The starting design was a helical minibinder of 68 residues, modelled against the flagellar protein FliJ from Planctomycetia.

Target sequence: MPARFVFTLEPVLDMRRRDEERCLRQVAELERQRLQITERVGSVQRGAAGDRQRLTAAMSPGTVDMAVVRMQAVASQHAVLRLQRAAIELAGVMHRIEAARLALQRATAARKALEIMRQKQRVAWARQQAQRETLEHEDLAVMRFGREPR

Starting binder sequence: GMTEKQQQEHLAVRFALHLHDVQFSPSPEAVRKAKRLLRENEDRELLPDVRALYDLTRAAADVVEAAA

Predicted starting complex, target first:
């Protein structure tokens, strides 16, 4: 049977890979939340711009519908409150993203350190295997054809 | 010409526009423009709905000015 390379810290490397995957999922989830908040802000801002255009048009060709003007003023106040709340939520999410990205960075470094060690051990093992095979080949040649003087 | 009711309804739209600009594009210029309209009408007898918009516009302009 051919010899195989065995890395004694493989279970630790597997744990580091799982830690890194958890950190990656955390960052991805927080980024989704950030995008949802950003889209909500944009939607409110576009609605406010449209409401302003409708108010301007309400003056142009005739009488003003005061029920519409009152409802728009109330809607504008509610929109401002929604934007203020979204700003607070966004600041909180951005803070959590920064922390999660640092955690991912540390998890990636921990995994890479073990992979570097594994690769160095694999190279050293492969060198020893090649050397052993060379010595075995030379021993078979000596046995088969008699001994050369040293 | 416009009737007094029509004049006040158009004034209400102008208050609503300034209220919007003060709230969504706050700046010293937005506050100055809103306060100019408020001053031009502070002694005027306003219909109840127009008075409500005047009061809202004044309160919003005061808040933005105080935050500066």

The binder's first helix made most of the interface. Glu9, His10, Ala12 and Val13 lay against a hydrophobic patch formed by the target's Met59, Val64 and Met66. Further along, Ala16 and Leu17 met target Leu55, while Leu17, His20 and Asp21 surrounded target Arg52, with Asp21 forming a salt bridge. Phe24 rested among the target's Ala48, Ser76, Ala79, Val80 and Leu83. From the binder's third helix, Asp49 paired with target Arg70.

All structures and outcomes here were computed rather than measured, with each substitution judged by how a structure prediction model scored the interface. Each candidate was built on, and compared with, the best design so far, called the incumbent.

## Candidate 1: A12V/V13L/L56F

A12V/V13L/L56F was inferior to the starting design by the score. Ala12 had packed on target Met66 and Val13 on target Met59 and Val64, while Leu56, in the third helix, grazed target Ala73 and Gln77. The candidate could not be placed with confidence. All three side chains grew, so crowding was plausible, but no single substitution could be blamed.

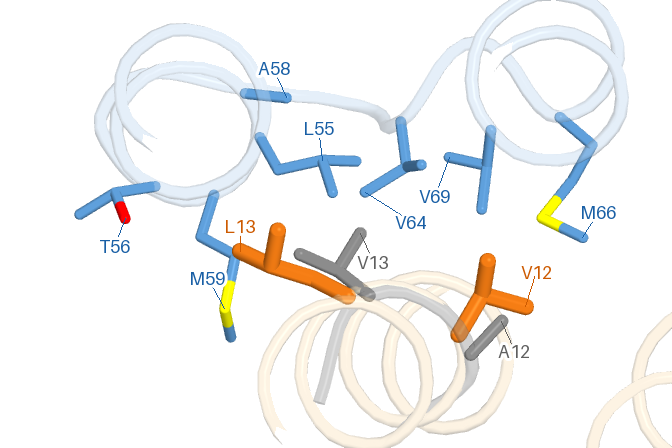
V13L and A12V laid onto the earlier pose near target Met59, Val64 and Met66, with old side chains gray, new ones orange and target residues blue. These views use one predicted model apiece and draw its polar contacts as dashes; the text follows the consensus of the predictions, so the two can differ.

## Candidate 2: L17E

L17E was predicted to be harmful. Leu17 had packed against target Arg52 and Leu55, and with glutamate there no reliable pose emerged. Although an acid might have paired with the arginine, the result suggested that this position needed nonpolar surface to cover the leucine and the arginine's aliphatic stem.

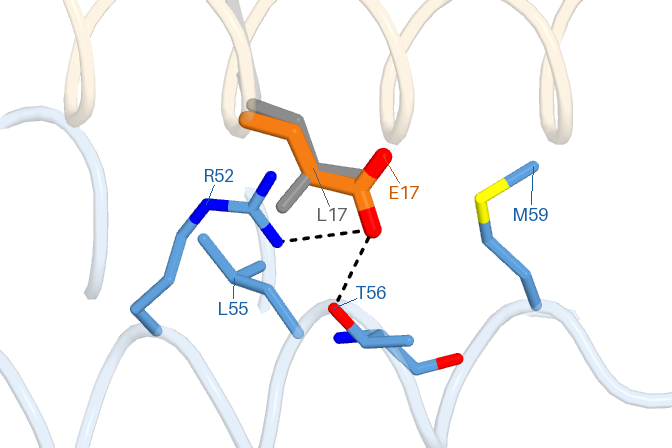
L17E with target Arg52, Leu55, Thr56 and Met59.

## Candidate 3: Q6S/V13W/H20D

Q6S/V13W/H20D gave a poorer predicted binder, with an uncertain placement. Gln6 had made no lasting target contact. Tryptophan put a large ring where Val13 had met the hydrophobic patch, and aspartate replaced a histidine that had hydrogen-bonded to the backbone of target Ala48 and packed on target Arg52. Either change might have disturbed the fit.

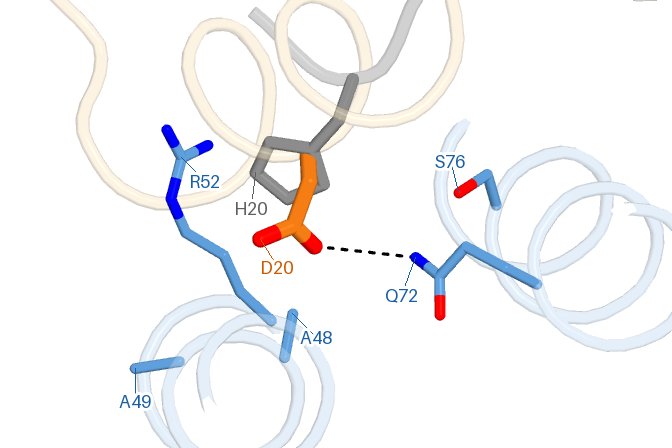
H20D with target Ala48, Ala49, Arg52, Gln72 and Ser76.

## Candidate 4: A12I

On its own, A12I was computed to be unfavorable. Ala12 had sat against target Met66, and the isoleucine version had no dependable docked structure. There was probably too little room for a branched side chain, which would also fit the earlier candidate carrying valine here.

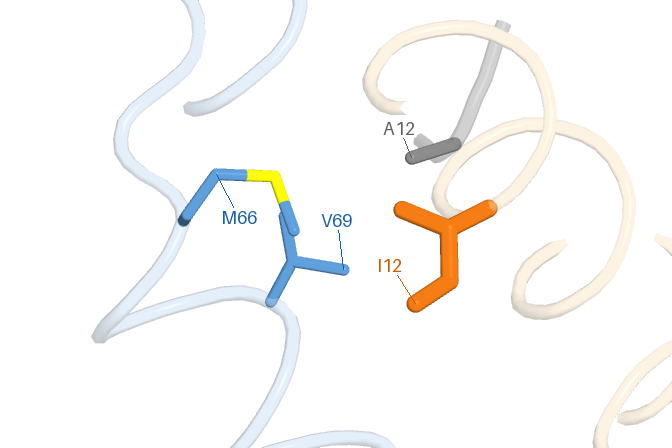
A12I beside target Met66 and Val69.

## Candidate 5: H10L/L17H/H20Q

The H10L/L17H/H20Q candidate was expected to be a weaker binder. It altered His10's contact with target Val64 and two of the residues around target Arg52, and the model settled on no clear arrangement. A more polar residue at position 17 echoed L17E, although the other substitutions could also have contributed.

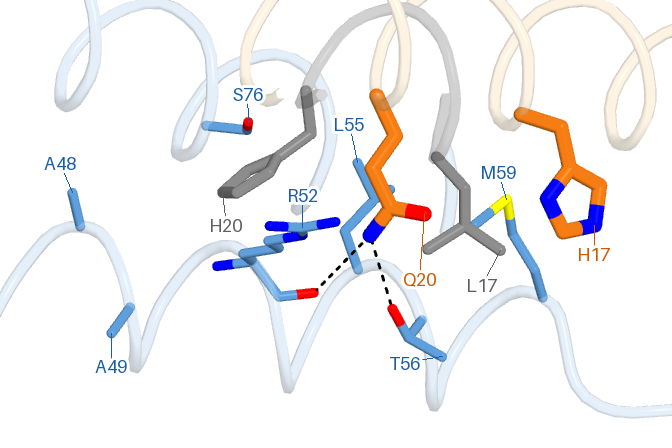
H20Q and L17H near target Ala48, Arg52 and Leu55.

## Candidate 6: V13A

V13A was superior by the score and became the incumbent. Valine had touched both Met59 and Val64 of the target, whereas alanine packed on Met59 alone. The reduced contact did not itself explain the gain. A smaller side chain may have let the helix settle more comfortably, consistent with the poor showing of the candidates carrying leucine or tryptophan here.

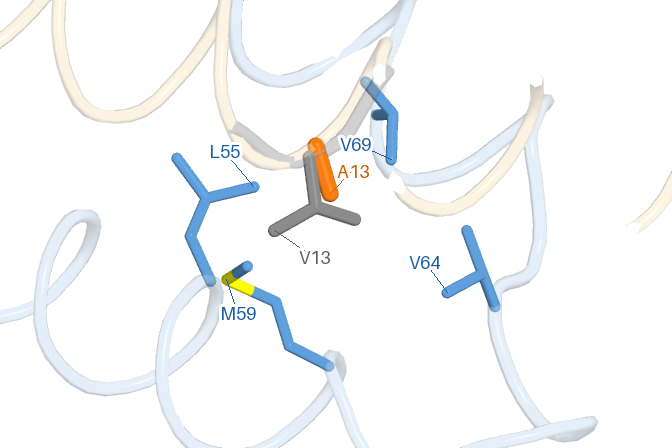
V13A with target Leu55, Met59, Val64 and Val69.

## Candidate 7: L19A/F24A/D49E

L19A/F24A/D49E was predicted to be very harmful. Leu19 had only brushed target Ala73 and Gln77, but Phe24 had covered a broad surface from target Ala48 to Leu83, and Asp49 had touched target Met66 and paired with target Arg70. No trustworthy pose remained. Removing two large hydrophobic side chains with nothing to compensate may have left too little packing.

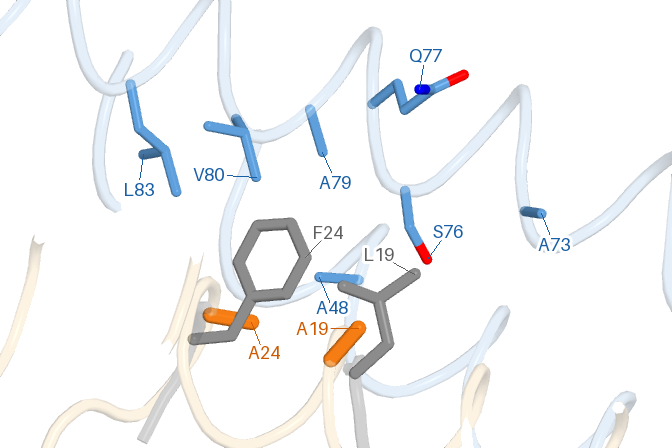
F24A and L19A near target Ala48, Ala73, Ser76, Gln77, Val80 and Leu83.

## Candidate 8: H20E/F24Y/L47S

H20E/F24Y/L47S was far inferior by the score, and its binding mode was unresolved. Leu47, in a binder loop, had no steady contact with the target. Glutamate replaced the histidine that hydrogen-bonded to target Ala48, and tyrosine added a hydroxyl to a ring in mostly nonpolar surroundings. Both were possible costs, but they could not be separated.

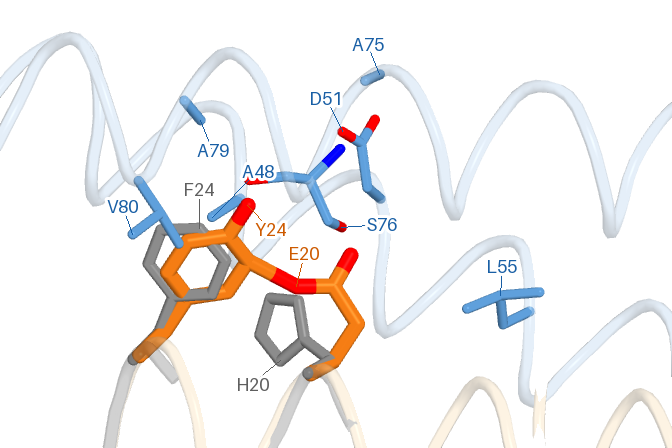
F24Y and H20E laid onto the earlier pose near target Ala48, Asp51, Ser76, Ala79 and Val80.

## Candidate 9: A16L/L17M/F24A

A16L/L17M/F24A made a much better predicted binder, and all three substitutions were carried forward. Ala16 had scarcely reached target Leu55 and Val69, whereas leucine packed on both and on target Gln72. Met17 kept the leucine's contacts with target Arg52, Leu55 and Met59 and added a backbone hydrogen bond to Arg52. Ala24 lay against target Ala48 and Ala49, giving up the ring's wider contacts.

Neighboring binder residues adjusted too. His20 left target Ala48 to pack on Asp51 and hydrogen-bond to Gln72, Leu19 met target Ser76, and Gln23 lost target Val80. Since F24A had also appeared in a much poorer candidate, its effect probably depended on context. Added bulk at 16 and reduced bulk at 24 may together have reseated the helix.

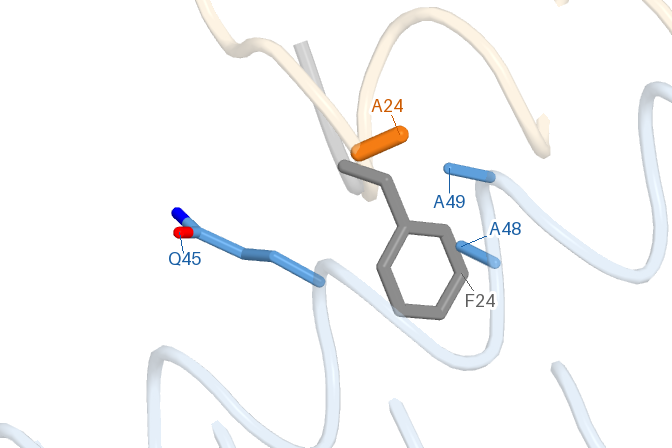
F24A, with the old binder laid onto the new pose, beside target Gln45, Ala48 and Ala49.

## Candidate 10: Q23E

Q23E was predicted to be harmless but brought no clear gain, so the incumbent stayed. Gln23 had hydrogen-bonded to both the side chain and backbone of target Ser76. Glutamate kept the side-chain bond and the packing on target Leu83, and also touched target Ala48. Either residue apparently served as an acceptor for the serine hydroxyl.

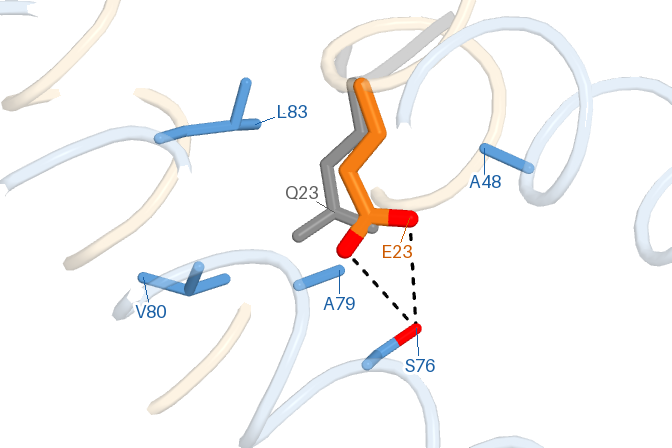
Q23E with target Ala48, Ser76, Ala79, Val80 and Leu83.

## Candidate 11: D49E

By the score, D49E was level with the incumbent, and it was not retained. The salt bridge to target Arg70 survived, while the packing shifted from that arginine to target Met66. The site seemed to accept either length of acidic side chain.

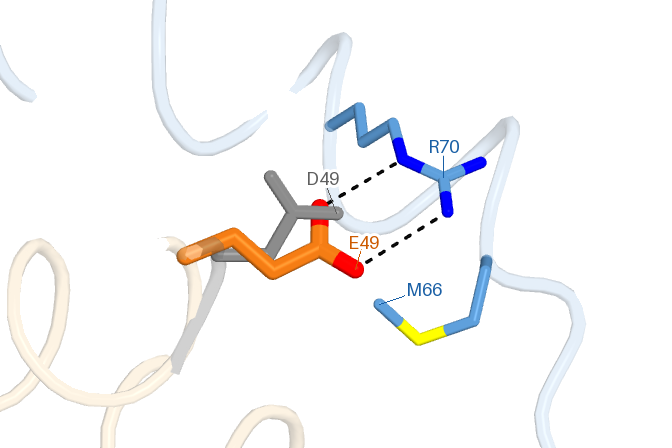
D49E with target Met66 and Arg70.

## Candidate 12: S25G

S25G was computed to be neutral and was left out. Ser25, at the end of the first helix, had no persistent target contact, and glycine only skimmed target Gln45. Little of the interface appeared to depend on this side chain.

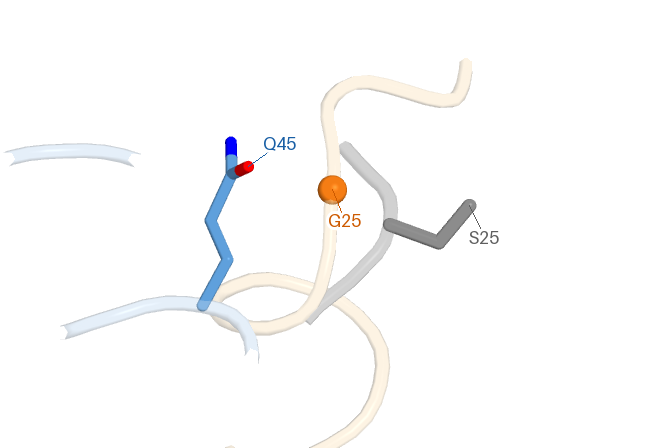
S25G near target Gln45.

## Candidate 13: L16Y/L53E/L56I

With L16Y/L53E/L56I, the design was expected to be a far weaker binder. The three leucines had all packed on the target: Leu16 on Leu55, Val69 and Gln72, Leu53 on Ala73, and Leu56 on Ser76 and Gln77. The model lost confidence in the pose. An oversized ring, a charge against alanine or altered branching could each have been responsible.

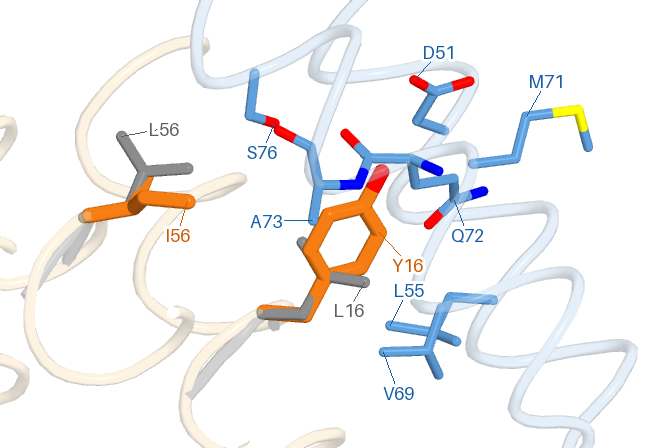
L16Y and L56I laid onto the earlier pose near target Leu55, Val69, Gln72, Ala73 and Ser76.

## Candidate 14: L19A/Q23E/P26L

L19A/Q23E/P26L was predicted to be helpful and became the new incumbent. Pro26, in the loop after the first helix, had hardly touched target Gln45, while leucine packed on both Gln45 and Leu83. Glu23 hydrogen-bonded to target Ser76 and packed on Ser76, Ala79 and Leu83. Ala19 kept only a trace of the leucine's contact with that serine.

Elsewhere, the backbone of Ala24 gained a hydrogen bond to target Gln45 and Leu56 reached target Ala73, while Ala13 and His20 lost packing on target Val64 and Gln72, respectively. Q23E alone had been neutral, so the new hydrophobic contact at 26 was a plausible source of the gain, though it was never isolated.

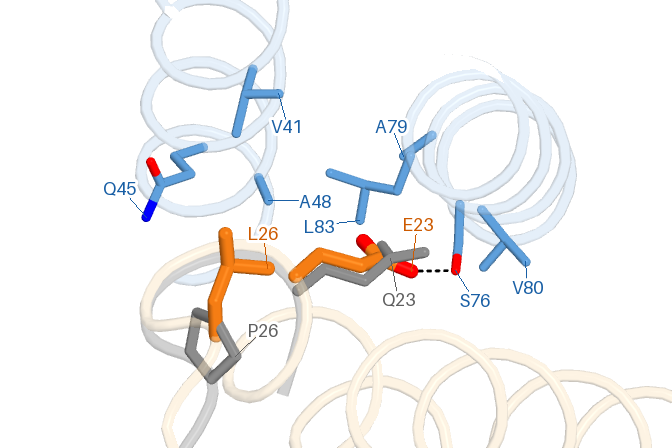
Q23E and P26L near target Gln45, Ser76, Ala79 and Leu83.

## Candidate 15: H10Y/L26Y/L56F

H10Y/L26Y/L56F was computed to be strongly unfavorable, and no convincing complex was obtained. Larger aromatic side chains replaced His10 on target Val64, Leu26 on target Gln45 and Leu83, and Leu56 on target Ala73, Ser76 and Gln77. These close contacts may have had no room for them. L56F again appeared in a poorer candidate, and again with other changes.

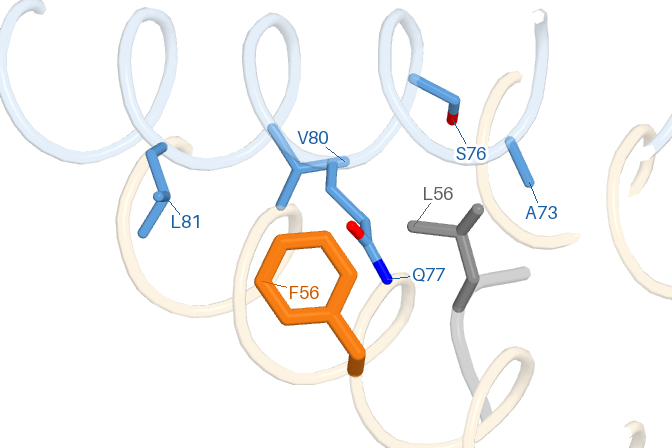
L56F laid onto the earlier pose near target Ala73, Ser76, Gln77 and Val80.

## Candidate 16: A13V/L26Q/V63R

A13V/L26Q/V63R produced a much poorer predicted binder. Gln26 and, in the third helix, Arg63 both lost the contact their predecessors had made with target Leu83, although they kept their other partners. Polar side chains probably covered this hydrophobic spot badly. Val13 touched target Leu55 and Val64 as well as Met59, but Met17 lost Met59, and His20 picked up target Ser76. The return to valine also undid an earlier gain.

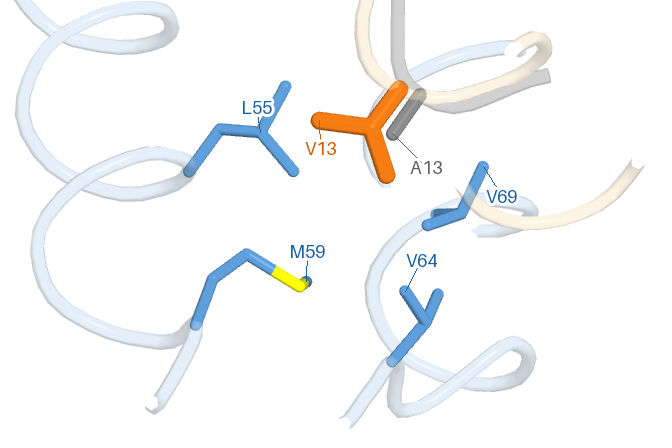
A13V with target Leu55, Met59, Val64 and Val69.

## Candidate 17: E9V

E9V left the score essentially unchanged and was not adopted. Glu9 had packed on target Met66, and valine reached target Val64 as well. Ala12, Leu16 and Leu53 gained contacts with target Met66, Ala73 and Val69, respectively. The contacts did not explain why this extra packing brought no benefit.

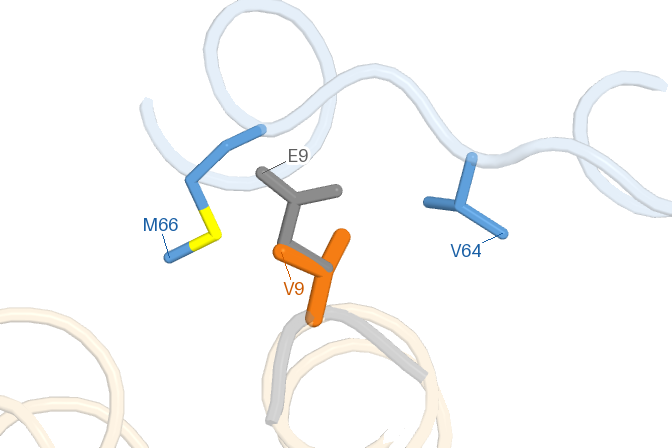
E9V with target Val64 and Met66.

## Candidate 18: L16A/A24G/A60Y

L16A/A24G/A60Y was markedly inferior by the score. Ala16 kept only a faint contact with target Leu55, and Gly24 held its backbone hydrogen bond to target Gln45 but no longer packed on target Ala48 and Ala49. Where Ala60 had grazed target Val80, tyrosine packed on target Ser76, Ala79 and Val80 and hydrogen-bonded to the serine's backbone. However, Glu23, Leu26 and Val63 all lost target Leu83. The ring may have displaced them, and its new contacts apparently did not repay the combined losses.

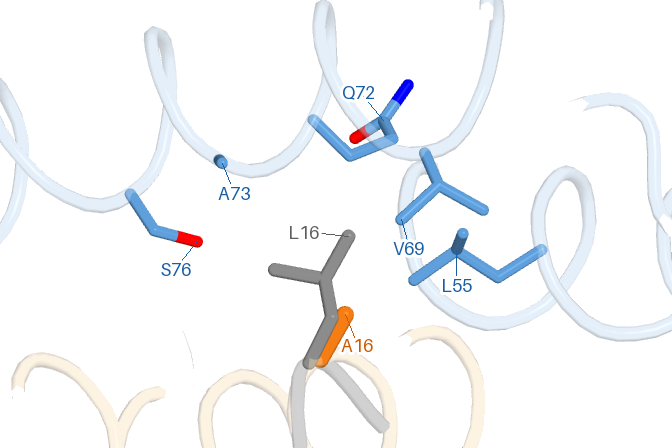
L16A with target Leu55, Val69, Gln72, Ala73 and Ser76.

## The best design and what the target favored

The best design was candidate 14, which carried V13A/A16L/L17M/L19A/Q23E/F24A/P26L. It had a confidently modelled interface and was expected to be a far stronger binder than the starting design.

Final binder sequence: GMTEKQQQEHLAARFLMHAHDVEASLSPEAVRKAKRLLRENEDRELLPDVRALYDLTRAAADVVEAAA

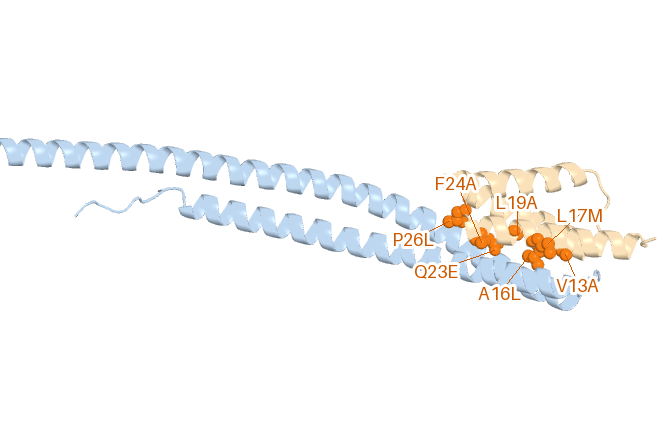
The whole final complex, with the target pale blue, the binder pale orange and the side chains that differ from the start as orange spheres.

The predictions favored alternating small and medium hydrophobic side chains along the binder's first helix. Alanine suited positions 12 and 13, beside target Met66 and Met59, and also position 24 once Leu16 and Met17 were packed around target Leu55. The best design also covered target Leu83 with Leu26 and Val63, and laid Leu53 and Leu56 against target Ala73, although these contributions were not tested singly.

The favored polar contacts were His20 with target Gln72, glutamine or glutamate at 23 with target Ser76, and either acid at 49 with target Arg70. Asp21, paired with target Arg52, was never varied. Positions 9 and 25 tolerated the substitutions tried.

The clearest things to avoid were a bulky branched residue at 12 and an acid at 17. With less certainty, because the changes came in groups, the predictions also disfavored replacing His20, putting polar residues against target Leu83, and introducing large aromatic side chains at already close contacts.